# Reshaping a nanobody against a Nocardiopsis DUF222 protein

The target is a DUF222 domain-containing protein from Nocardiopsis.

Target sequence: MTAELAEGLRNWAEGYTADTAAVNLLIEHDVWLRRPDFVNRCVHQVPVSALVDPVRPIAHIDWEKAVKALNRRTFPASSSETGVLRIAASLAEDHPVKLRDALVGMDATTTAAVLTALTTAAGHRDRITLTLAARSRPDWL

Starting nanobody sequence: DVQLQASGGGSVQAGGSLRLSCVASQNVSRFPFVGWYRQVPGSQRERVALIMREEINYAGSVEGRFTISRDNAKNSIYLQMNNLKPEDSAVYYCRAFFSDDYWGQGTQVTVSS

In silico complex, binder last:
Amino acid sequence: MTAELAEGLRNWAEGYTADTAAVNLLIEHDVWLRRPDFVNRCVHQVPVSALVDPVRPIAHIDWEKAVKALNRRTFPASSSETGVLRIAASLAEDHPVKLRDALVGMDATTTAAVLTALTTAAGHRDRITLTLAARSRPDWL
Amino acid sequence: DVQLQASGGGSVQAGGSLRLSCVASQNVSRFPFVGWYRQVPGSQRERVALIMREEINYAGSVEGRFTISRDNAKNSIYLQMNNLKPEDSAVYYCRAFFSDDYWGQGTQVTVSS
């Protein structure tokens, strides 16, 4: 994922808590925004001629198209990857998600990104800090 | 596919008013970006007014005189132009963007002294 794409998505989301939560989730997860099949289908850059500030890129995600593509199994993806995209679409535009199904098999790093997005969406990102506990080392090592 | 049909142009005296309309063939609420641009022959199109999401921006030369609005029930975008000046004479184009970039065919505005 390019820094320009991430900047463009954050600029679109600026001032909108729900969009910020969803966009930051995909940026932190760093799976979907690296995929040409997803980006070409679902991510749209605003033309420079349409920008108020031509040096401030803006991009947005077509969440409805993303969910339709997931429902049609257009994207080869793991259950965890699918779950992240469905949660992001739910945060941004109220697309339904079955949380138990979305969370199955999700690793700790991805879970922390999802939980962070929830704190953002609830308006508590500045009050709630999430950290990953270090893995325990066996004594015999 | 989306088509935009612009109308409402005409000739007026300086100080007069006009209201431009742009009717979309699809629900205009689907477009987070809608705007009006204008072009004088031999120049590039310039931004006049836009709505991006909930943010409205005007060119400095028209601020306070022009008002952009959207009516989702009528599937239309409007530009109310008050206190018109001869330098406002141009072809006015509406624009909508989501995944693709759509333009109306233009409507001529002519302001005489």
């Amino acid at each position: 994922m390019t820094a320009e794409l991430a900047e463009g998505l954050r600029n679109w989301a600026e001032g909108y808590t729900a969009d910020t939560a969803a966009v930051n989730l995909l940026i932190e997860h760093d799976v979907w925004l690296r995929r040409p099949d997803f980006v070409n289908r679902c991510v749209h850059q605003v033309p420079v001629s349409a920008l108020v500030d031509p040096v401030r890129p803006i991009a947005h995600i077509d969440w409805e198209k993303a969910v339709k593509a997931l429902n049609r199994r257009t994207f080869p993806a793991s259950s965890s990857e699918t779950g992240v995209l469905r949660i992001a679409a739910s945060l941004a535009e109220d697309h339904p998600v079955k949380l138990r199904d979305a969370l199955v098999g999700m690793d700790a790093t991805t879970t922390a990104a999802v939980l962070t997005a929830l704190t953002t969406a609830a308006g508590h990102r500045d009050r709630i800090t999430l950290t990953l506990a270090a893995r325990s080392r066996p004594d015999w090592l | 596919d989306v088509q935009l049909q612009a109308s409402g142009g005409g000739s007026v005296q300086a100080g007069g008013s006009l209201r431009l309309s742009c009717v979309a063939s699809q629900n205009v609420s689907r477009f987070p970006f809608v705007g009006w641009y204008r072009q004088v022959p031999g120049s590039q199109r310039e931004r006049v007014a836009l709505i991006m999401r909930e943010e409205i921006n005007y060119a400095g030369s028209v601020e306070g005189r022009f008002t952009i609005s959207r009516d989702n029930a009528k599937n239309s975008i409007y530009l109310q132009m008050n206190n018109l000046k001869p330098e406002d004479s141009a072809v006015y184009y509406c624009r909508a963007f989501f995944s693709d970039d759509y333009w109306g065919q233009g409507t001529q505005v002519t302001v005489s002294s």

All structures and all effects of sequence changes are inferred from computational predictions, not measured.

## 1. R53Y

In CDR2 of the starting parent sequence, R53 forms a salt bridge with target D19, hydrogen-bonds to the target's W12 backbone and lies against W12 and Y16. The R53Y change seems to hurt predicted binding badly. No reliable binding arrangement emerges, possibly because tyrosine cannot reproduce arginine's charged, hydrogen-bonding tip.

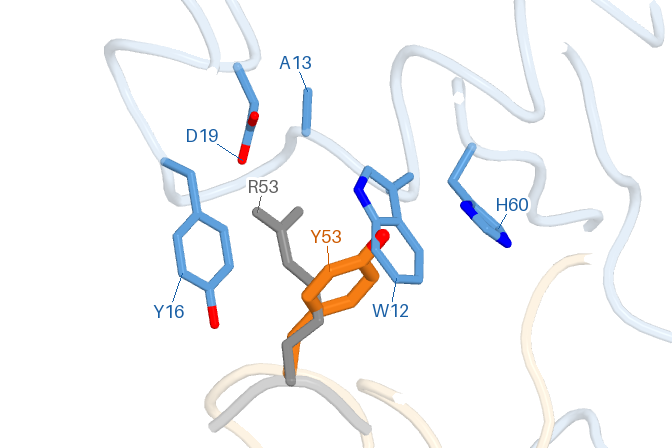
R53Y overlaid on the parent's pose near target W12, Y16 and D19, with the old side chain gray, the new one orange and target residues blue. Dashes in these pictures mark polar contacts in a single prediction; the description keeps to bonds found in a majority of the models.

## 2. R53Y/F98Y

This variant pairs R53Y with a change in CDR3, where F98 rests against target H60 and D62 and hydrogen-bonds to H60 through its backbone. Model output for R53Y/F98Y: greatly impaired binding. The nanobody's placement is again uncertain. R53Y alone is similarly damaging, so little can be learned about F98Y.

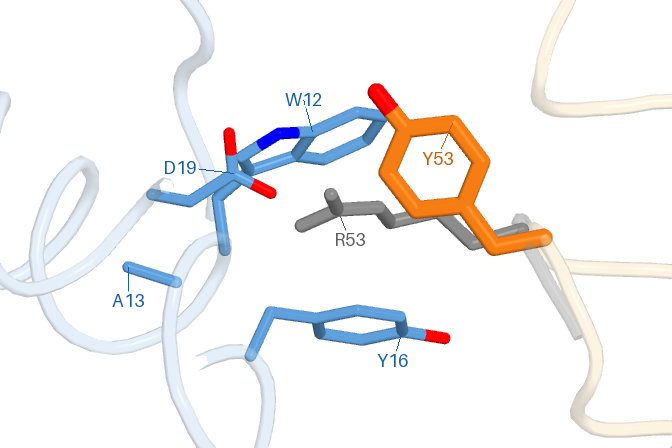
R53Y from the double variant, overlaid on the parent's pose beside target W12, Y16 and D19.

## 3. E54D

E54 in CDR2 touches target Y16 and bonds to it through its backbone. The predicted outcome of E54D for target engagement is essentially no change. The shorter aspartate keeps the backbone bond and trades packing for another hydrogen bond to Y16, apparently an even exchange. The parent sequence keeps E54.

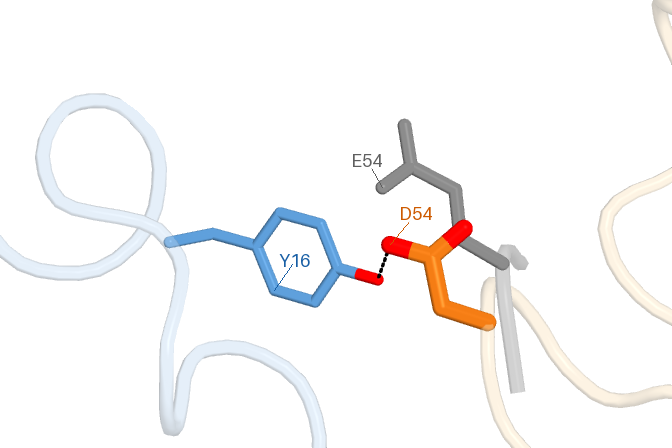
E54D beside target Y16.

## 4. E54D/N57S

E54D now comes with a change at CDR2's N57, which contacts target V52. The E54D/N57S pair seems to weaken predicted binding, and the complex cannot be modelled with confidence. Since E54D alone is neutral, suspicion falls on serine, which may be too short to reach V52.

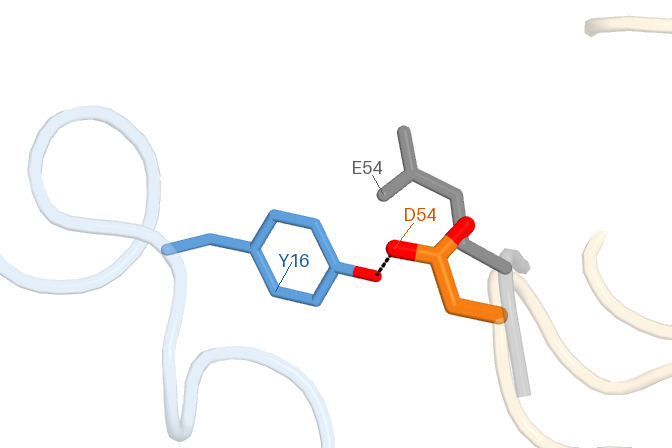
E54D from the double variant, with target Y16.

## 5. F98R

Arginine replaces the binder's F98 ring, which lies against target H60 and D62. Model output for F98R: about the same binding. The backbone bond to H60 survives, and salt bridges form with target D62 and E64. Binder R30 also pairs with E64, and binder Y37 bonds to the target's S49 backbone. These polar gains may only offset the lost ring packing, and F98 stays.

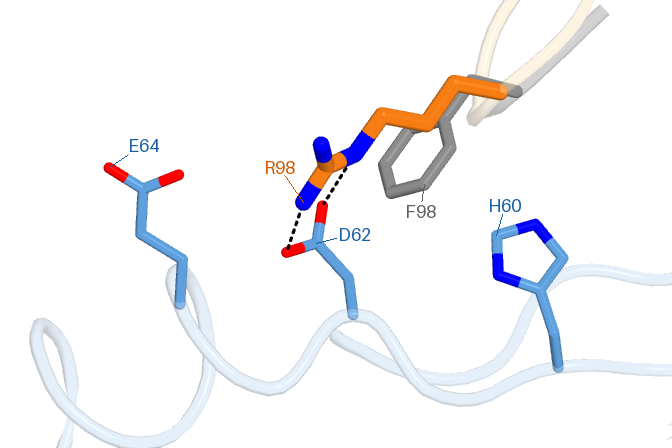
F98R with target H60, D62 and E64.

## 6. F33Y/F98Q

F33 in CDR1 sits against target A50, and binder F98 against target H60 and D62. The predicted outcome of F33Y/F98Q is a large loss of engagement, with no dependable placement. A hydroxyl beside a nonpolar contact or the loss of the ring at 98 could be responsible, but neither is tested alone.

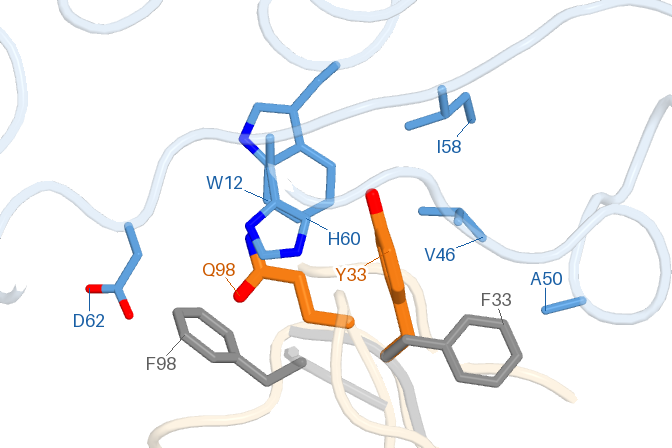
F33Y/F98Q overlaid on the parent's pose near target A50, H60 and D62.

## 7. R95E

R95 in CDR3 hydrogen-bonds to target S49 and touches target A50. The R95E change seems to hurt severely in the prediction, leaving the binding mode unresolved. Glutamate is shorter, oppositely charged and unable to donate a side-chain hydrogen bond, so it probably loses the link to S49.

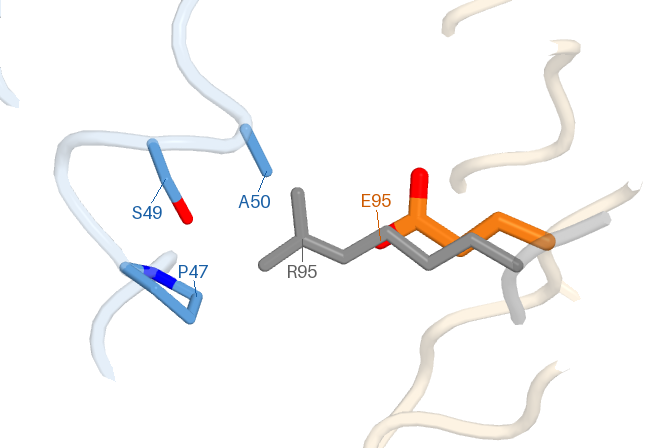
R95E near target P47, S49 and A50.

## 8. R53K

Lysine keeps the positive charge of binder R53, which meets target W12, Y16 and D19. Model output for R53K: sharply impaired binding. No convincing complex forms. With tyrosine also failing, the site appears to need arginine's flat guanidinium group, which can lie against rings while donating several hydrogen bonds.

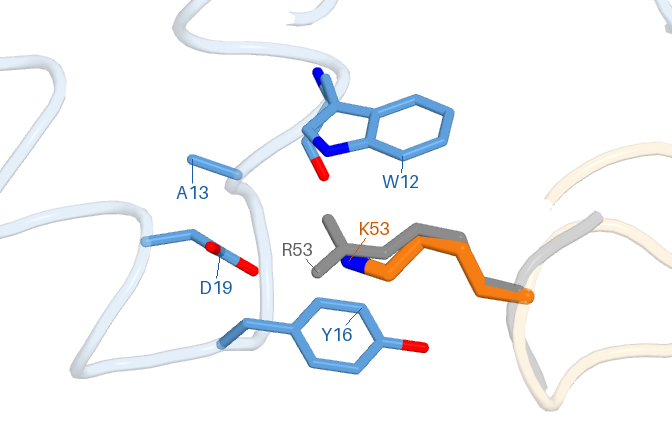
R53K overlaid on the parent's pose among target W12, Y16 and D19.

## 9. F98G

This change removes the binder side chain that touches target H60 and D62. The computed outcome of F98G is a large loss of engagement, and the nanobody's position becomes uncertain. Glycine could still make the backbone bond, but it offers little packing and may loosen CDR3.

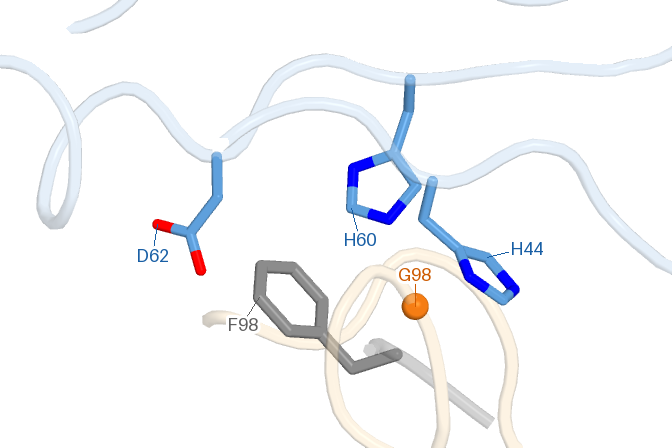
F98G with target H44, H60 and D62.

## 10. M52L

M52 in CDR2 nestles against target W12 and I58. The M52L change seems to help predicted binding, and it enters the parent sequence.

Leucine only grazes I58, while binder R30 gains a salt bridge to target E64 and binder Y37 a bond to the target's S49 backbone. Both also appear with the neutral F98R, so the contacts do not fully explain the gain. The less flexible leucine may help the loop settle.

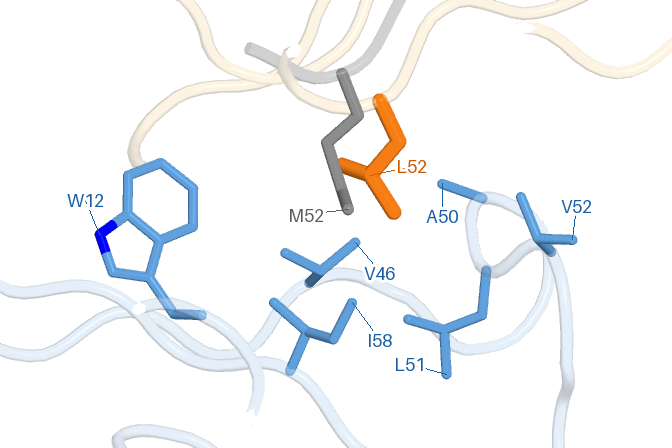
M52L amid target W12, V46, L51 and I58.

## 11. P32V

In the new parent sequence, P32 of CDR1 touches target W12 and H60. Model output for P32V: improved binding, so the change is carried forward.

Valine keeps both contacts. Binder L52 now reaches target V46, and binder E54 gains a hydrogen bond to target Y16. Releasing proline's backbone constraint while staying small and nonpolar may let neighboring residues fit more closely.

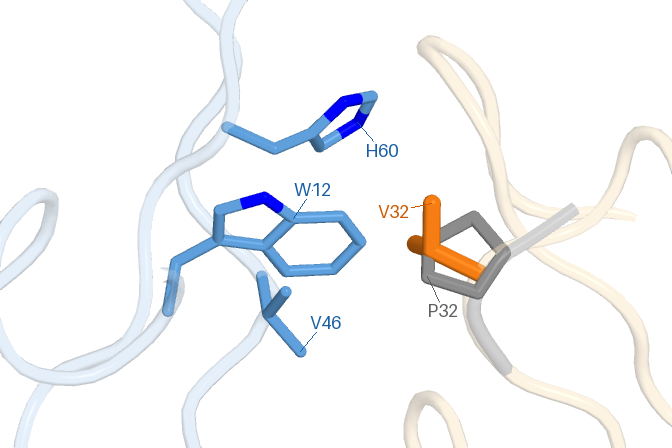
P32V with target W12, V46 and H60.

## 12. F98W/D101W

Two tryptophans enter CDR3, replacing F98, which contacts target H60 and D62, and D101, which just brushes target P47. The predicted outcome of F98W/D101W is a steep loss of engagement.

W101 lies against target V46, P47 and A50, but W98 finds no lasting partner, and binder F97 shifts from target Q45 and V46 to H44 and H60. The added bulk seems to rearrange the loop, although neither change can be singled out.

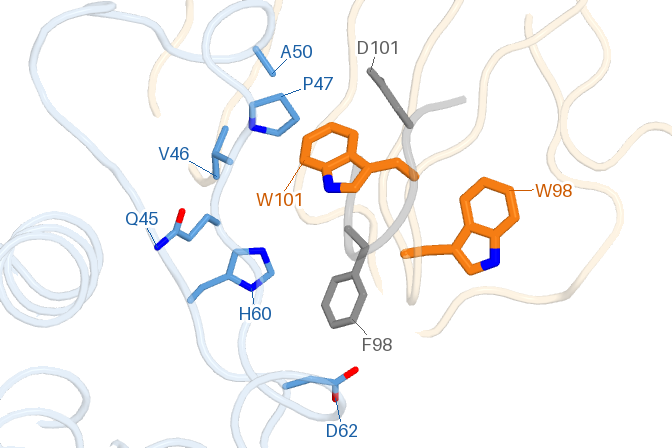
F98W/D101W near target V46, P47, A50, H60 and D62.

## 13. L52R

Binder L52 now sits among target V46, L51 and I58. The L52R change seems to do major harm to predicted binding. Arginine touches target W12 and I58, as methionine did, but binder E54 loses its hydrogen bond and packing with target Y16. A long, charged side chain probably suits this nonpolar patch poorly and disturbs CDR2.

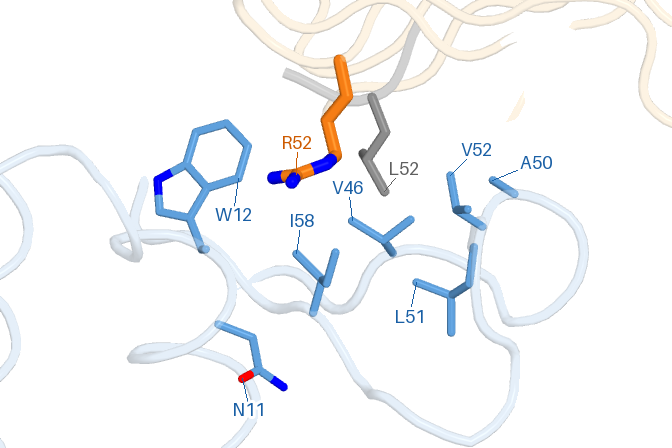
L52R among target W12, V46, L51 and I58.

## 14. F33L/L50A

Binder F33 contacts target A50, while L50 in CDR2 only skims target A50, L51 and V52. Model output for F33L/L50A: improved binding. Both changes join the parent sequence.

L33 still touches target A50, and the binder's new alanine makes no consistent contact. Binder Y37 loses its bond to target S49, and binder L52 its contact with target L51. Smaller side chains may relieve crowding, but the contacts do not explain the gain, and neither change can claim it alone.

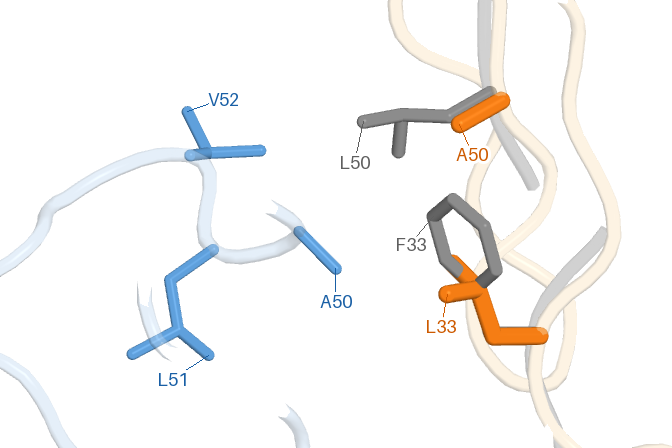
F33L/L50A beside target A50, L51 and V52.

## 15. R95Y

In this parent sequence, R95 still hydrogen-bonds to target S49. The modelled outcome of R95Y is a large loss of engagement. Tyrosine rests on target A50 without the S49 bond. Other contacts form, but framework R47 loses its bond to the target's L51 backbone, and binder E54 its bond to target Y16. Arginine's reach may help keep the wider interface aligned.

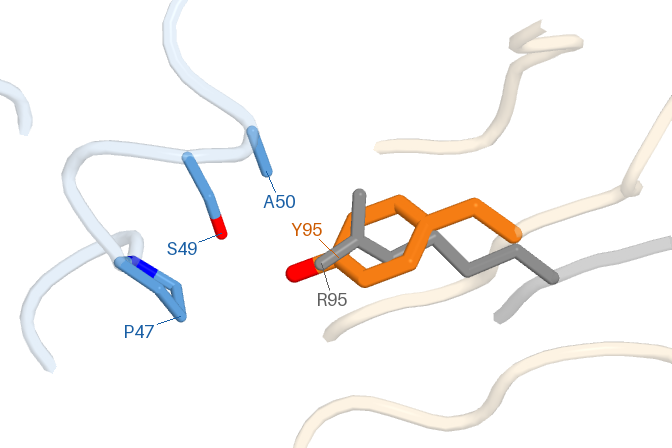
R95Y near target P47, S49 and A50.

## 16. L33Y/N57A

Binder L33 touches target A50, and binder N57 touches target V52. The L33Y/N57A pair seems to reduce predicted binding. Both new residues keep those partners, and binder L52 and E55 even add packing, so the contacts offer no clear explanation. Tyrosine may crowd its site, or alanine may cover V52 less well.

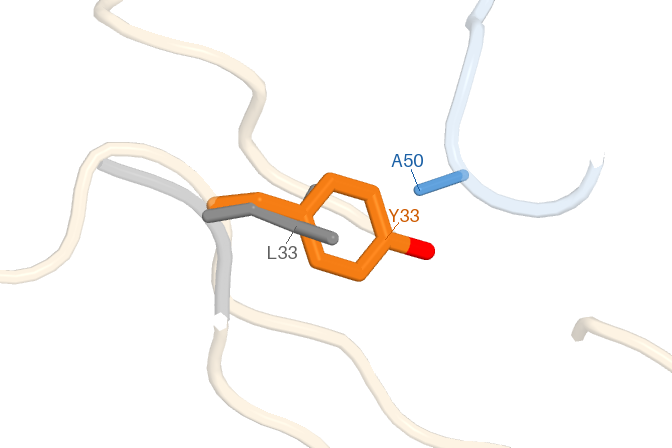
L33Y beside target A50.

## 17. R95K/F97Q

In CDR3, R95 bonds to target S49, and F97 spreads across target Q45, V46 and P47. Model output for R95K/F97Q: heavily impaired binding, with no trustworthy arrangement of the complex. Lysine may miss the hydrogen bond, and glutamine lacks the broad nonpolar ring, but their effects cannot be separated.

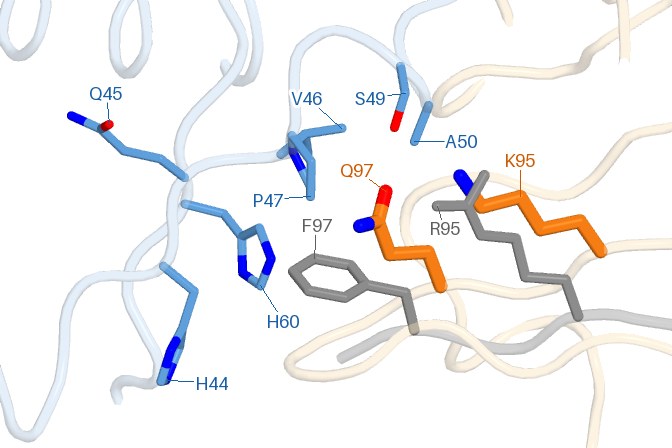
R95K/F97Q with target Q45, V46, P47 and S49.

## 18. V32R

Binder V32 lies against target W12 and H60. The predicted outcome of V32R is a major loss of engagement. Arginine retains both contacts and adds a salt bridge to target E93, so the contacts alone do not account for it. Fitting a large, charged group where proline and valine sit may cost more than the bridge returns.

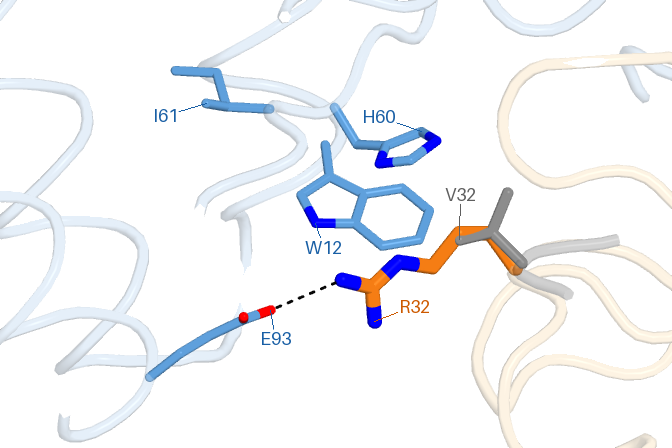
V32R with target W12, H60 and E93.

## The resulting design

The best design carries P32V/F33L/L50A/M52L. It is predicted to bind far better than the starting nanobody, and its interface is modelled with confidence.

Final sequence: DVQLQASGGGSVQAGGSLRLSCVASQNVSRFVLVGWYRQVPGSQRERVAAILREEINYAGSVEGRFTISRDNAKNSIYLQMNNLKPEDSAVYYCRAFFSDDYWGQGTQVTVSS

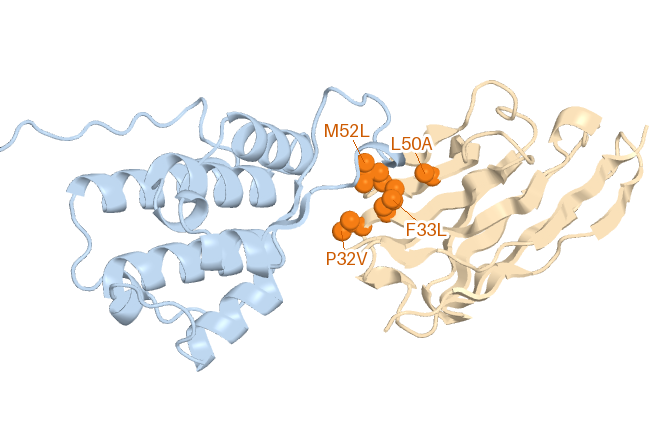
The final complex, with the target pale blue, the binder pale orange and side chains that differ from the start as orange spheres.

## What this target wants from a binder

The predictions favor arginine at two binder positions: 53, facing target W12, Y16 and D19, and 95, bonding to target S49. Every variant replacing either fares much worse, even with lysine at 53.

Around these anchors, they favor modest nonpolar side chains: valine at 32 against target W12 and H60, leucine at 52 against target V46, and leucine at 33 against target A50, tested together with alanine at binder position 50.

In CDR3, the favored design keeps F97 across target Q45 to P47 and a substantial side chain at 98 beside target H60 and D62, where phenylalanine and arginine perform alike. Either acidic residue serves at binder position 54 beside target Y16. Binder N57, which joins framework R47 against target V52, appears worth keeping, though the evidence comes from paired changes.

The predictions argue against arginine at binder positions 32 or 52, glycine at 98, and paired tryptophans at 98 and 101. An added salt bridge or extra packing is not enough to improve predicted binding here, and the fit of compact side chains appears to matter more.